User: The target is a CGNR zinc finger domain-containing protein from Hyphomicrobiales, possibly just one domain of it, and the binder is a 65-residue minibinder. How does the starting design sit?

Target: MSVSWINDLIDRYGMTYPRAITERDITERDRDRLHEIAKEFRVIFSMPQDELANFSNAVLEKTRFSPRIMNHGGSGWHIHYYDDFSFDERIRSNTAMSIMSLIIHGEAGRLKTCKAETCGNVFVDTTRNASKVYCDVKTCGNRAHVANFRAKAQNSTPF

Starting binder: MSEAARRYRKLIAELKAAKSPDEANLAITDFLVQLPEGDGSDEVVALLREYREVVEELDRRARRR

A model of the two together, with the target as the first chain:
Amino acid sequence: MSVSWINDLIDRYGMTYPRAITERDITERDRDRLHEIAKEFRVIFSMPQDELANFSNAVLEKTRFSPRIMNHGGSGWHIHYYDDFSFDERIRSNTAMSIMSLIIHGEAGRLKTCKAETCGNVFVDTTRNASKVYCDVKTCGNRAHVANFRAKAQNSTPF
Amino acid sequence: MSEAARRYRKLIAELKAAKSPDEANLAITDFLVQLPEGDGSDEVVALLREYREVVEELDRRARRR
């Protein structure tokens, strides 16, 4: 597993610092932390807008940049960037900022729950006109469409 | 294909179609909130590399403008 693509994501999502600060291998721990962050953010779908704002602010406060100056064994003084540049913390910060952008633009309604009767998954509507109804059109949407078509065909009389 | 792998491939397609950082960030947020808990397949790890390649291409296009 290569660490270079994590550094590229760090650069893309708003950090302009040189990658000399940290570079780490992607491990099962990084994947597991992404799942933890996903679980953390699912609560937003039950929040009114002022709670969304408070939640987003609290997330960003916890990702504070914390550089330290250190001198390890006479190798010279250098700056250590501690935990501020982890892949998972970058995703957490960018997700919080996306929620803040939704609030600012009056688009918190893009935070939706799937309309499929047996699903109930939460999702963010990324379509241009915010018209998405199912978390996945190819699965939940198709299943609902087939069920509606079959019910009509069974009850219809030929004309 | 695992549910997580399917969602990663969908995310990659959406990032390739994104026309702005805001669109890309919303696609990532949508992906994140739907990520199944506990899917630890090696396929998910491999798809993280494809995701990086798409992000790099978006950065190159943005820098050329």
């Amino acid at each position: 597993m290569s660490v270079s693509w994590i550094n590229d994501l760090i650069d893309r999502y708003g950090m302009t610092y040189p990658r000399a600060i940290t570079e780490r291998d992607i491990t099962e721990r990084d994947r597991d932390r992404l799942h933890e962050i996903a679980k953390e953010f699912r609560v937003i779908f039950s929040m009114p807008q002022d709670e969304l704002a408070n939640f987003s602010n609290a997330v960003l406060e916890k990702t504070r940049f914390s550089p330290r100056i250190m001198n390890h064994g006479g190798s010279g003084w250098h700056i250590h960037y501690y935990d501020d540049f982890s892949f998972d913390e970058r995703i957490r910060s960018n997700t919080a900022m996306s929620i803040m952008s939704l609030i600012i633009h009056g688009e918190a309604g893009r935070l939706k729950t799937c309309k499929a009767e047996t699903c109930g998954n939460v999702f963010v509507d990324t379509t241009r006109n915010a018209s998405k109804v199912y978390c996945d059109v190819k699965t939940c949407g198709n299943r609902a469409h087939v069920a509606n078509f079959r019910a009509k065909a069974q009850n219809s009389t030929p004309f | 294909m695992s549910e997580a792998a399917r969602r990663y491939r969908k995310l990659i397609a959406e990032l390739k179609a994104a026309k702005s950082p805001d669109e890309a960030n919303l696609a990532i947020t949508d992906f994140l909130v739907q990520l199944p808990e506990g899917d630890g397949s090696d396929e998910v790890v491999a798809l993280l590399r494809e995701y990086r390649e798409v992000v790099e291409e978006l950065d190159r296009r943005a820098r050329r403008r």

Expert: All structures and binding effects here come from prediction, not laboratory measurement. The binder's second helix lies against the target, with Thr29, Leu32 and Val33 meeting a largely hydrophobic surface that includes target Ile37, Phe45, Ile91, Thr95 and Val124. The following loop runs past target Arg31 and His35, and the first and third helices touch the edges. Each round compares swaps in the binder with the parent, the best design so far.

User: Is R6E+D39G a favourable change for binding?

Expert: It is predicted to be neutral, so the parent stays. In the first helix, Glu6 replaces Arg6's salt bridge to target Asp136 with one to Lys138. The pose shifts, and the binder's loop loses backbone hydrogen bonds to target His35 and Arg31. With both charges nearby on the target, position 6 seems able to find a partner either way.

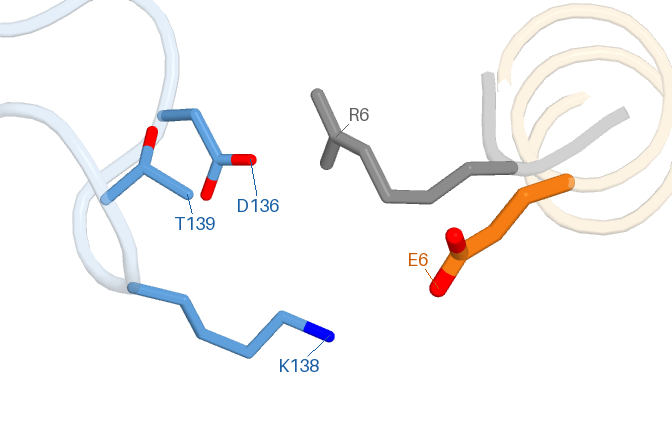
R6E beside target Asp136, Lys138 and Thr139, with the old side chain gray, the new one orange and target residues blue. In every panel, a dashed line is a polar contact in that particular model; the description keeps to bonds found in a majority of the models.

User: Tell me what A24D+Q34R does to affinity.

Expert: It lowers predicted affinity, and the parent stays. In the second helix, Ala24 only grazes target Arg12, while Gln34 rests on target Phe123. The variant cannot be placed reliably, so there are no new contacts to explain the loss.

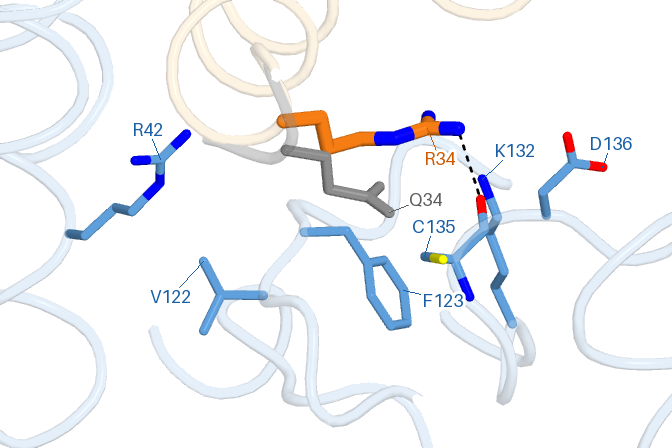
Q34R with target Arg42, Phe123 and Asp136 among its surroundings.

User: Does K19R+V45D reduce affinity?

Expert: No, predicted affinity rises greatly, and this becomes the parent. Val45, in the third helix, hardly reaches target Arg31, whereas Asp45 forms a salt bridge with it and lies against Thr27. The pose shifts, bringing binder Asn25 onto target Asn94 and binder Ile28 onto Ile91. Loop position 19 has no lasting contact either way, so the new charge pair is the likelier cause, though it is not tested alone.

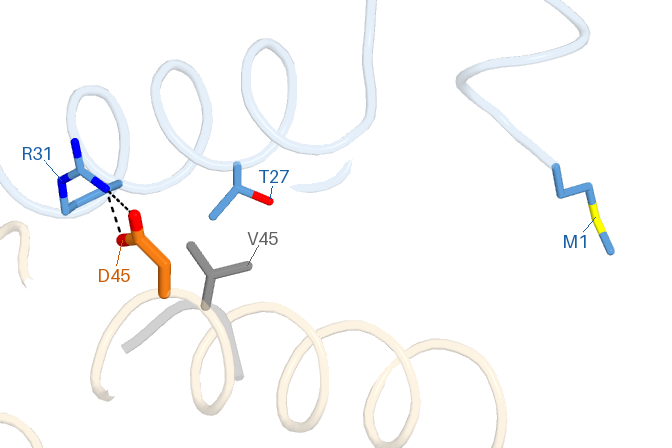
V45D near target Thr27 and Arg31.

User: Is L26I+D59N favourable?

Expert: Yes, the prediction is favourable, and both swaps carry forward. Ile26, in the second helix, touches target Ser98 and Leu102 more lightly than leucine does. In the third helix, Asn59 trades a salt bridge with target Arg90 for a hydrogen bond to Asn94, and binder Val55 gains contact with Ile91. These exchanges do not clearly explain the gain.

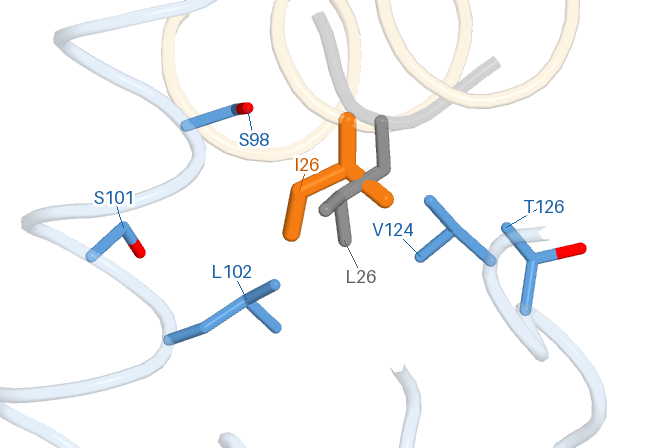
L26I among target Ser98, Leu102, Val124 and Thr126.

User: What does T29L+Y51L do to affinity?

Expert: It raises predicted affinity, giving a new parent. Leu29 gives up threonine's hydrogen bond to target Ser98 but still touches it, keeps Thr95 and Val124, and reaches Ile44. A longer nonpolar side chain plausibly fills this greasy site better. In the third helix, Leu51 keeps tyrosine's contact with target Phe87 but not Ile91. The two swaps share the credit.

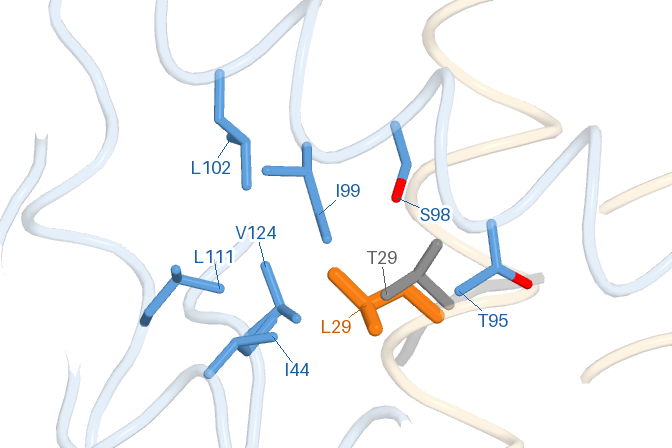
T29L among target Ile44, Thr95, Ser98 and Val124.

User: Does D30V+Q34L reduce affinity?

Expert: Yes, predicted affinity drops sharply, so the parent stays. Binder Asp30 hydrogen-bonds to the backbone of target Val124, which a valine side chain cannot do. The binder takes a different pose, with Val30 against target Phe45, Val122 and Phe123, while Leu34 leaves Phe123 and only brushes Asn121. Making this end of the second helix greasier may favour a poorer placement.

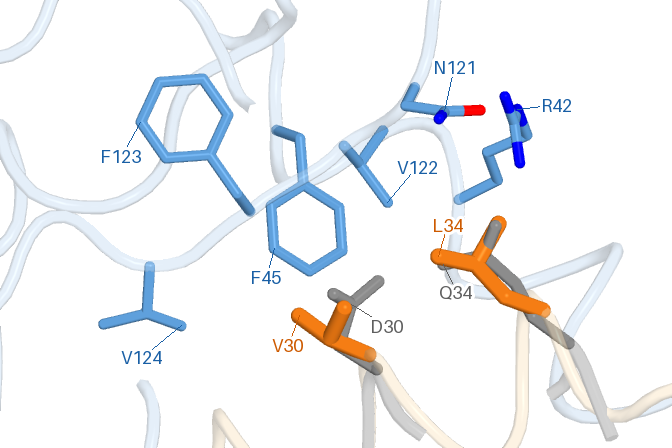
D30V+Q34L near target Phe45, Asn121, Phe123 and Val124, with the old binder laid onto the new pose.

User: Would Q34F+R52H be favourable?

Expert: No, it is predicted to be strongly unfavourable and is dropped. Arg52, in the third helix, forms salt bridges with target Glu23 and Asp30 and lies on Phe87. Histidine, shorter and mostly uncharged, holds none of these in the shifted pose. Binder Phe34 also loses glutamine's contact with target Phe123, so either swap could be responsible.

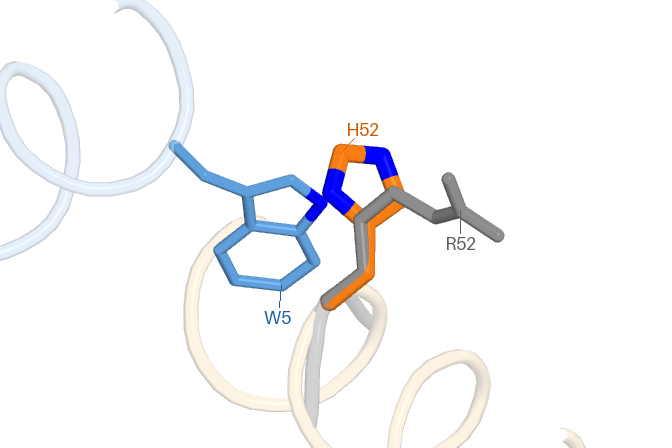
R52H with target Trp5, the old binder laid onto the new pose.

User: Tell me how E37D+N59Y affects affinity.

Expert: Predicted affinity is about unchanged, and the parent stays. Either acid at loop position 37 merely skims target His35. Asn59 has only faint contacts in this parent; Tyr59 settles against target Arg90, but binder Arg63 loses Tyr82. The gain and loss may cancel.

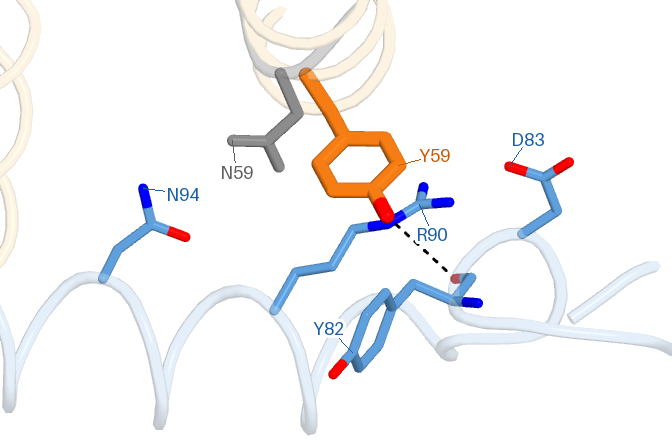
N59Y near target Tyr82, Asp83, Arg90 and Asn94.

User: Does L48F+R52H reduce affinity?

Expert: Yes, the modelled affinity falls, and neither swap is kept. Phe48, in the third helix, meets the same target residues as leucine: Thr27, Asp30, Arg31 and Phe87. His52 retains Phe87 but loses arginine's salt bridges, and binder Asp39 loses its bridge to target Arg31. This second loss involving His52 suggests that the target's acidic patch prefers arginine.

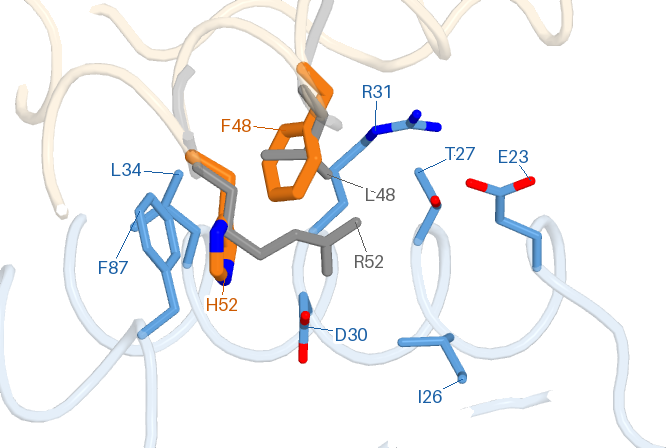
L48F+R52H beside target Glu23, Thr27, Asp30, Arg31 and Phe87.

User: Is D30T+V55W favourable for binding?

Expert: No, it is unfavourable in the prediction, so the parent stays. Binder Thr30 loses the hydrogen bond to target Val124 and scarcely touches it. In the third helix, Trp55 adds target Arg90 and Asn94 to valine's Phe87 and Ile91, yet binder Asp22, Ile28 and Leu29 all lose contacts. The bulky ring may crowd the second helix, though Thr30 could also be the cause.

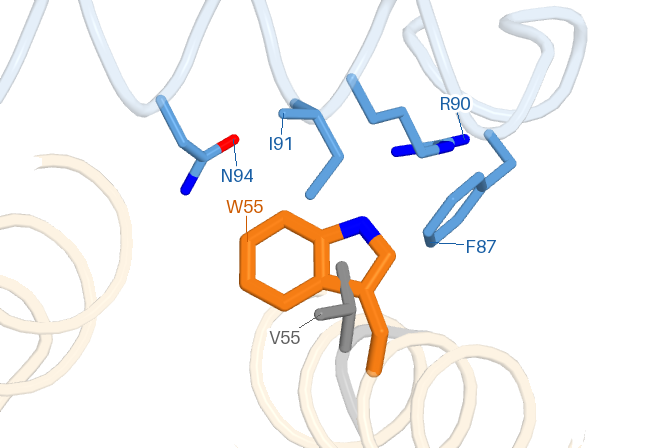
V55W against target Phe87, Arg90, Ile91 and Asn94.

User: What happens to affinity with D45E+N59T?

Expert: It is expected to stay about level, and the parent remains. The longer Glu45 keeps target Thr27 but pairs with Arg24 instead of Arg31, and binder Asp39 also loses its bridge to Arg31. Thr59, like asparagine, hardly touches target Arg90. Either acid appears to suit position 45, with arginines within reach.

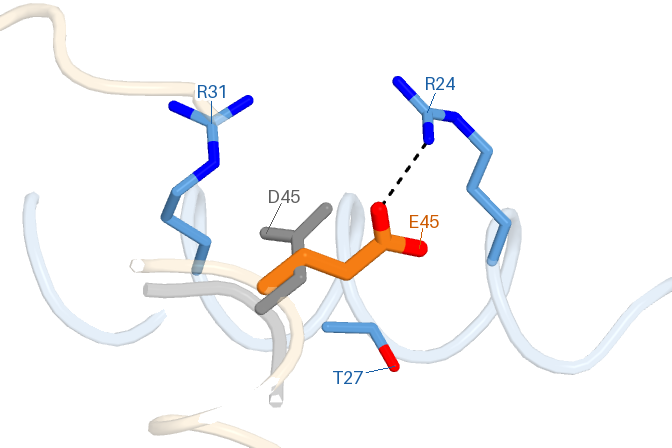
D45E near target Arg24, Thr27 and Arg31.

User: Does Y8E+I26P reduce affinity?

Expert: Yes, by a large predicted margin, so both are dropped. Tyr8, in the first helix, rests on target Leu34, while Glu8 finds no stable partner. Pro26 largely loses isoleucine's packing against target Ser98 and Leu102, and the pose shifts. Proline can distort a helix, and a charge is a poor match for leucine, so both swaps are suspects.

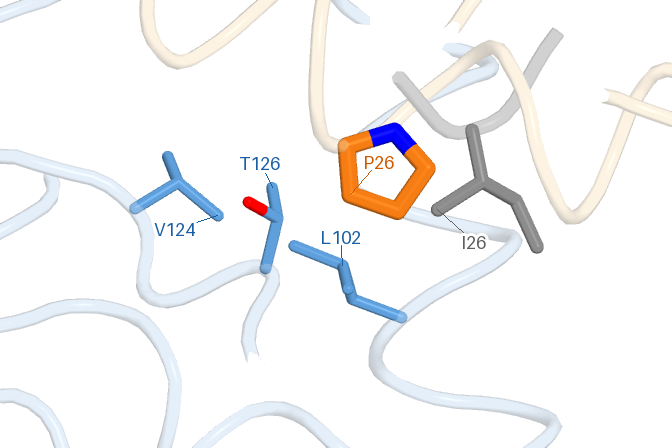
I26P near target Leu102, Val124 and Thr126, with the old binder laid onto the new pose.

User: Is D30E+R49M a favourable change?

Expert: It is computed to be neither helpful nor harmful, and the parent stays. Binder Glu30 still lies against target Val124 but lacks the backbone hydrogen bond, so that bond seems dispensable. Keeping an acid or enough reach may matter more. Position 49, in the third helix, only brushes target Thr27 as either residue.

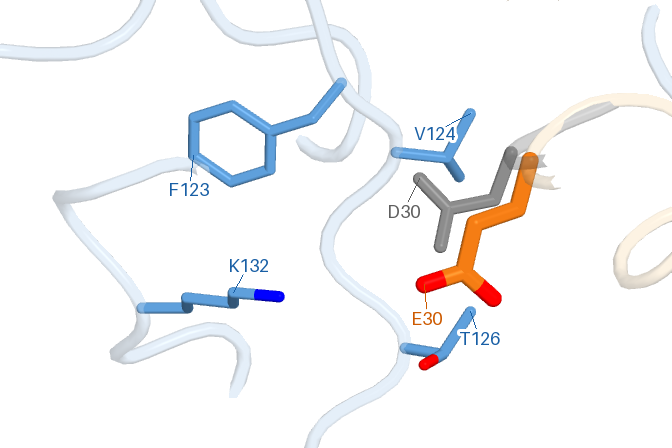
D30E near target Phe123, Val124, Thr126 and Lys132.

User: Tell me what E56M+R63K does to affinity.

Expert: It leaves predicted affinity much the same, so the parent stays. Late in the third helix, Met56 replaces a salt bridge to target Arg90 with packing against it. Lys63 keeps target Tyr82 and stays near the like-charged Arg90, but loses the bridge to Asp83. These salt bridges appear to contribute little.

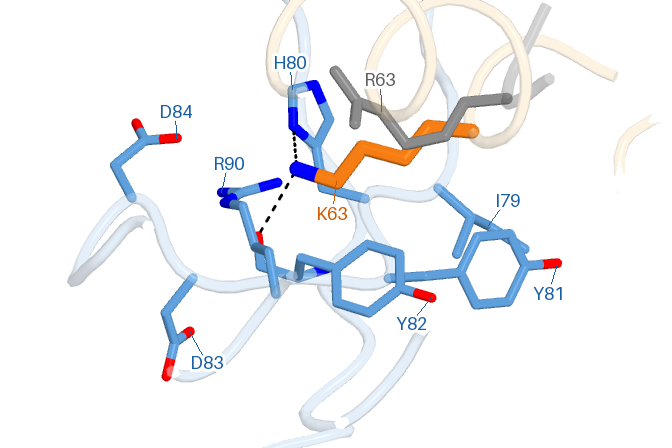
R63K beside target Tyr82, Asp83 and Arg90.

User: Does Y8D+E56Q reduce affinity?

Expert: Yes, the predicted fall is large, and the parent stays. Asp8 loses tyrosine's contact with target Leu34, Gln56 moves from target Arg90 to Glu23, and the shifted pose costs the second helix contacts. Since Met56 is tolerated without the salt bridge, and both acids at position 8 accompany large losses, removing Tyr8 is the likelier cause.

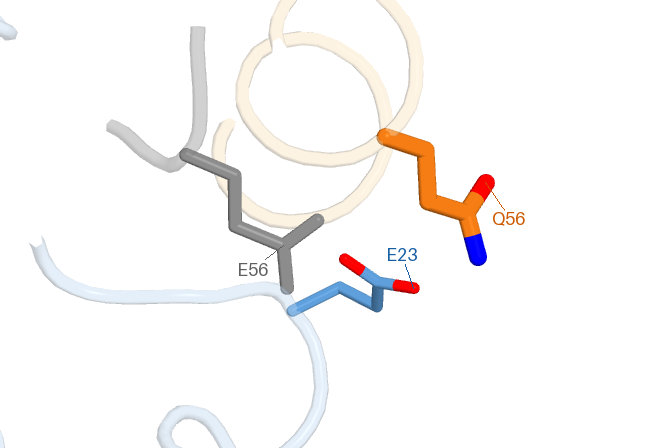
E56Q with target Glu23, the old binder laid onto the new pose.

User: Is D22Q+D39A favourable?

Expert: No, the prediction is strongly unfavourable, and neither carries forward. At the start of the second helix, Gln22 keeps aspartate's hydrogen bond to target Ser101 and adds contact with His105. Ala39 loses the salt bridge to target Arg31 and the hydrogen bond to His35, and the pose shifts. Gly39 is tolerated in the starting design, which lacks that bridge, so Asp39 may matter only in the later pose. Gln22 could also contribute.

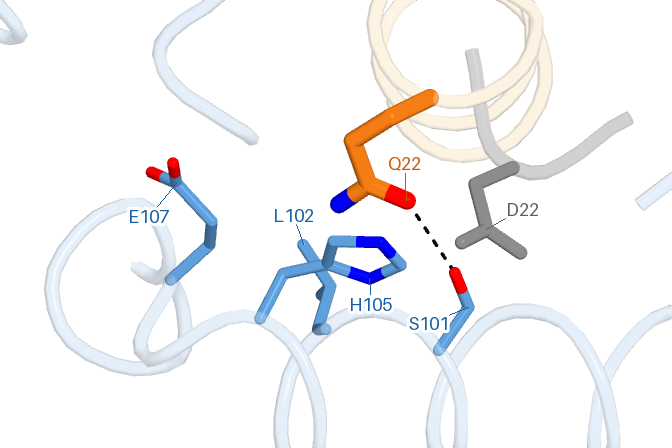
D22Q near target Ser101, Leu102, His105 and Glu107.

User: What does L51D+R52M do to affinity?

Expert: It lowers predicted affinity greatly, and the parent stays. Both positions leave target Phe87, and Met52 cannot form arginine's salt bridges. In the shifted pose, Asp51 hydrogen-bonds to target Ser2 and Met52 touches Asp25. The pair probably mismatches both surfaces, offering an acid to an aromatic ring and no positive charge to the acidic patch.

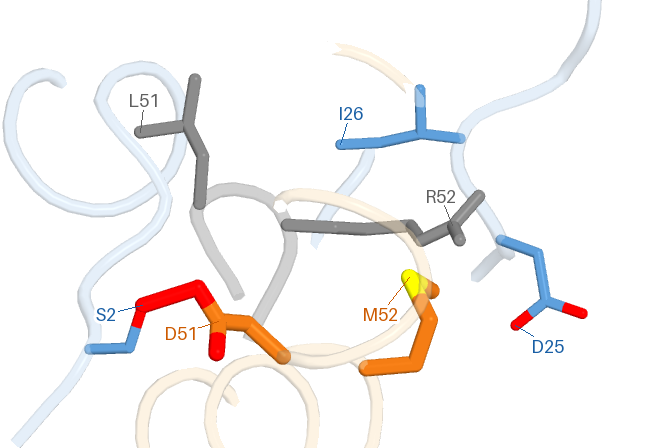
L51D+R52M near target Ser2, Asp25 and Ile26, with the old binder laid onto the new pose.

User: Which design is best overall, and what does this target want?

Expert: The best carries K19R+L26I+T29L+V45D+Y51L+D59N. It is predicted to bind far better than the start, with a confidently modelled interface.

Final binder: MSEAARRYRKLIAELKAARSPDEANIAILDFLVQLPEGDGSDEVDALLRELREVVEELNRRARRR

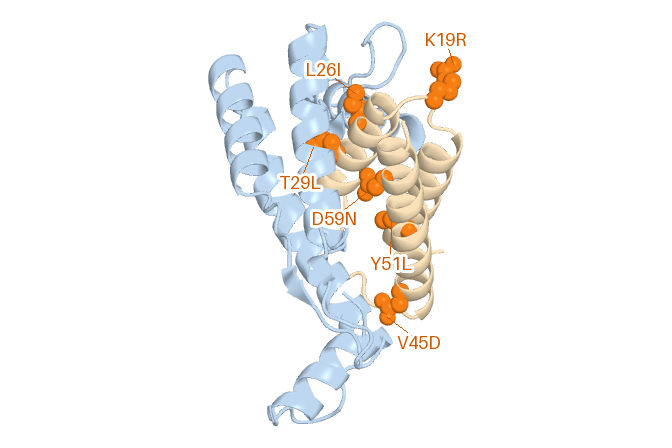
The whole final complex, with the target pale blue, the binder pale orange and side chains that differ from the start as orange spheres.

The predictions favour a nonpolar face on the second helix: binder Ile26, Ile28, Leu29, Leu32 and Val33 against the surface around target Ile44, Phe45, Ile91, Leu102 and Val124. Binder Leu48, Leu51 and Val55 cover target Phe87, and binder Tyr8 covers Leu34.

Around this core, they favour matched charges: an acid at binder position 45 near target Arg24 and Arg31, binder Asp39 beside Arg31 and His35, and binder Arg52 facing Glu23 and Asp30. An acid at binder position 30 and glutamine at 34 are best kept, while positions 37, 49, 59 and 63 look tolerant.

The predictions disfavour designs with acids at binder positions 8 or 51, proline at 26, valine or threonine at 30, tryptophan at 55, or replacements for Gln34 or Arg52. Because every swap comes paired with another, these single-position preferences remain inferences.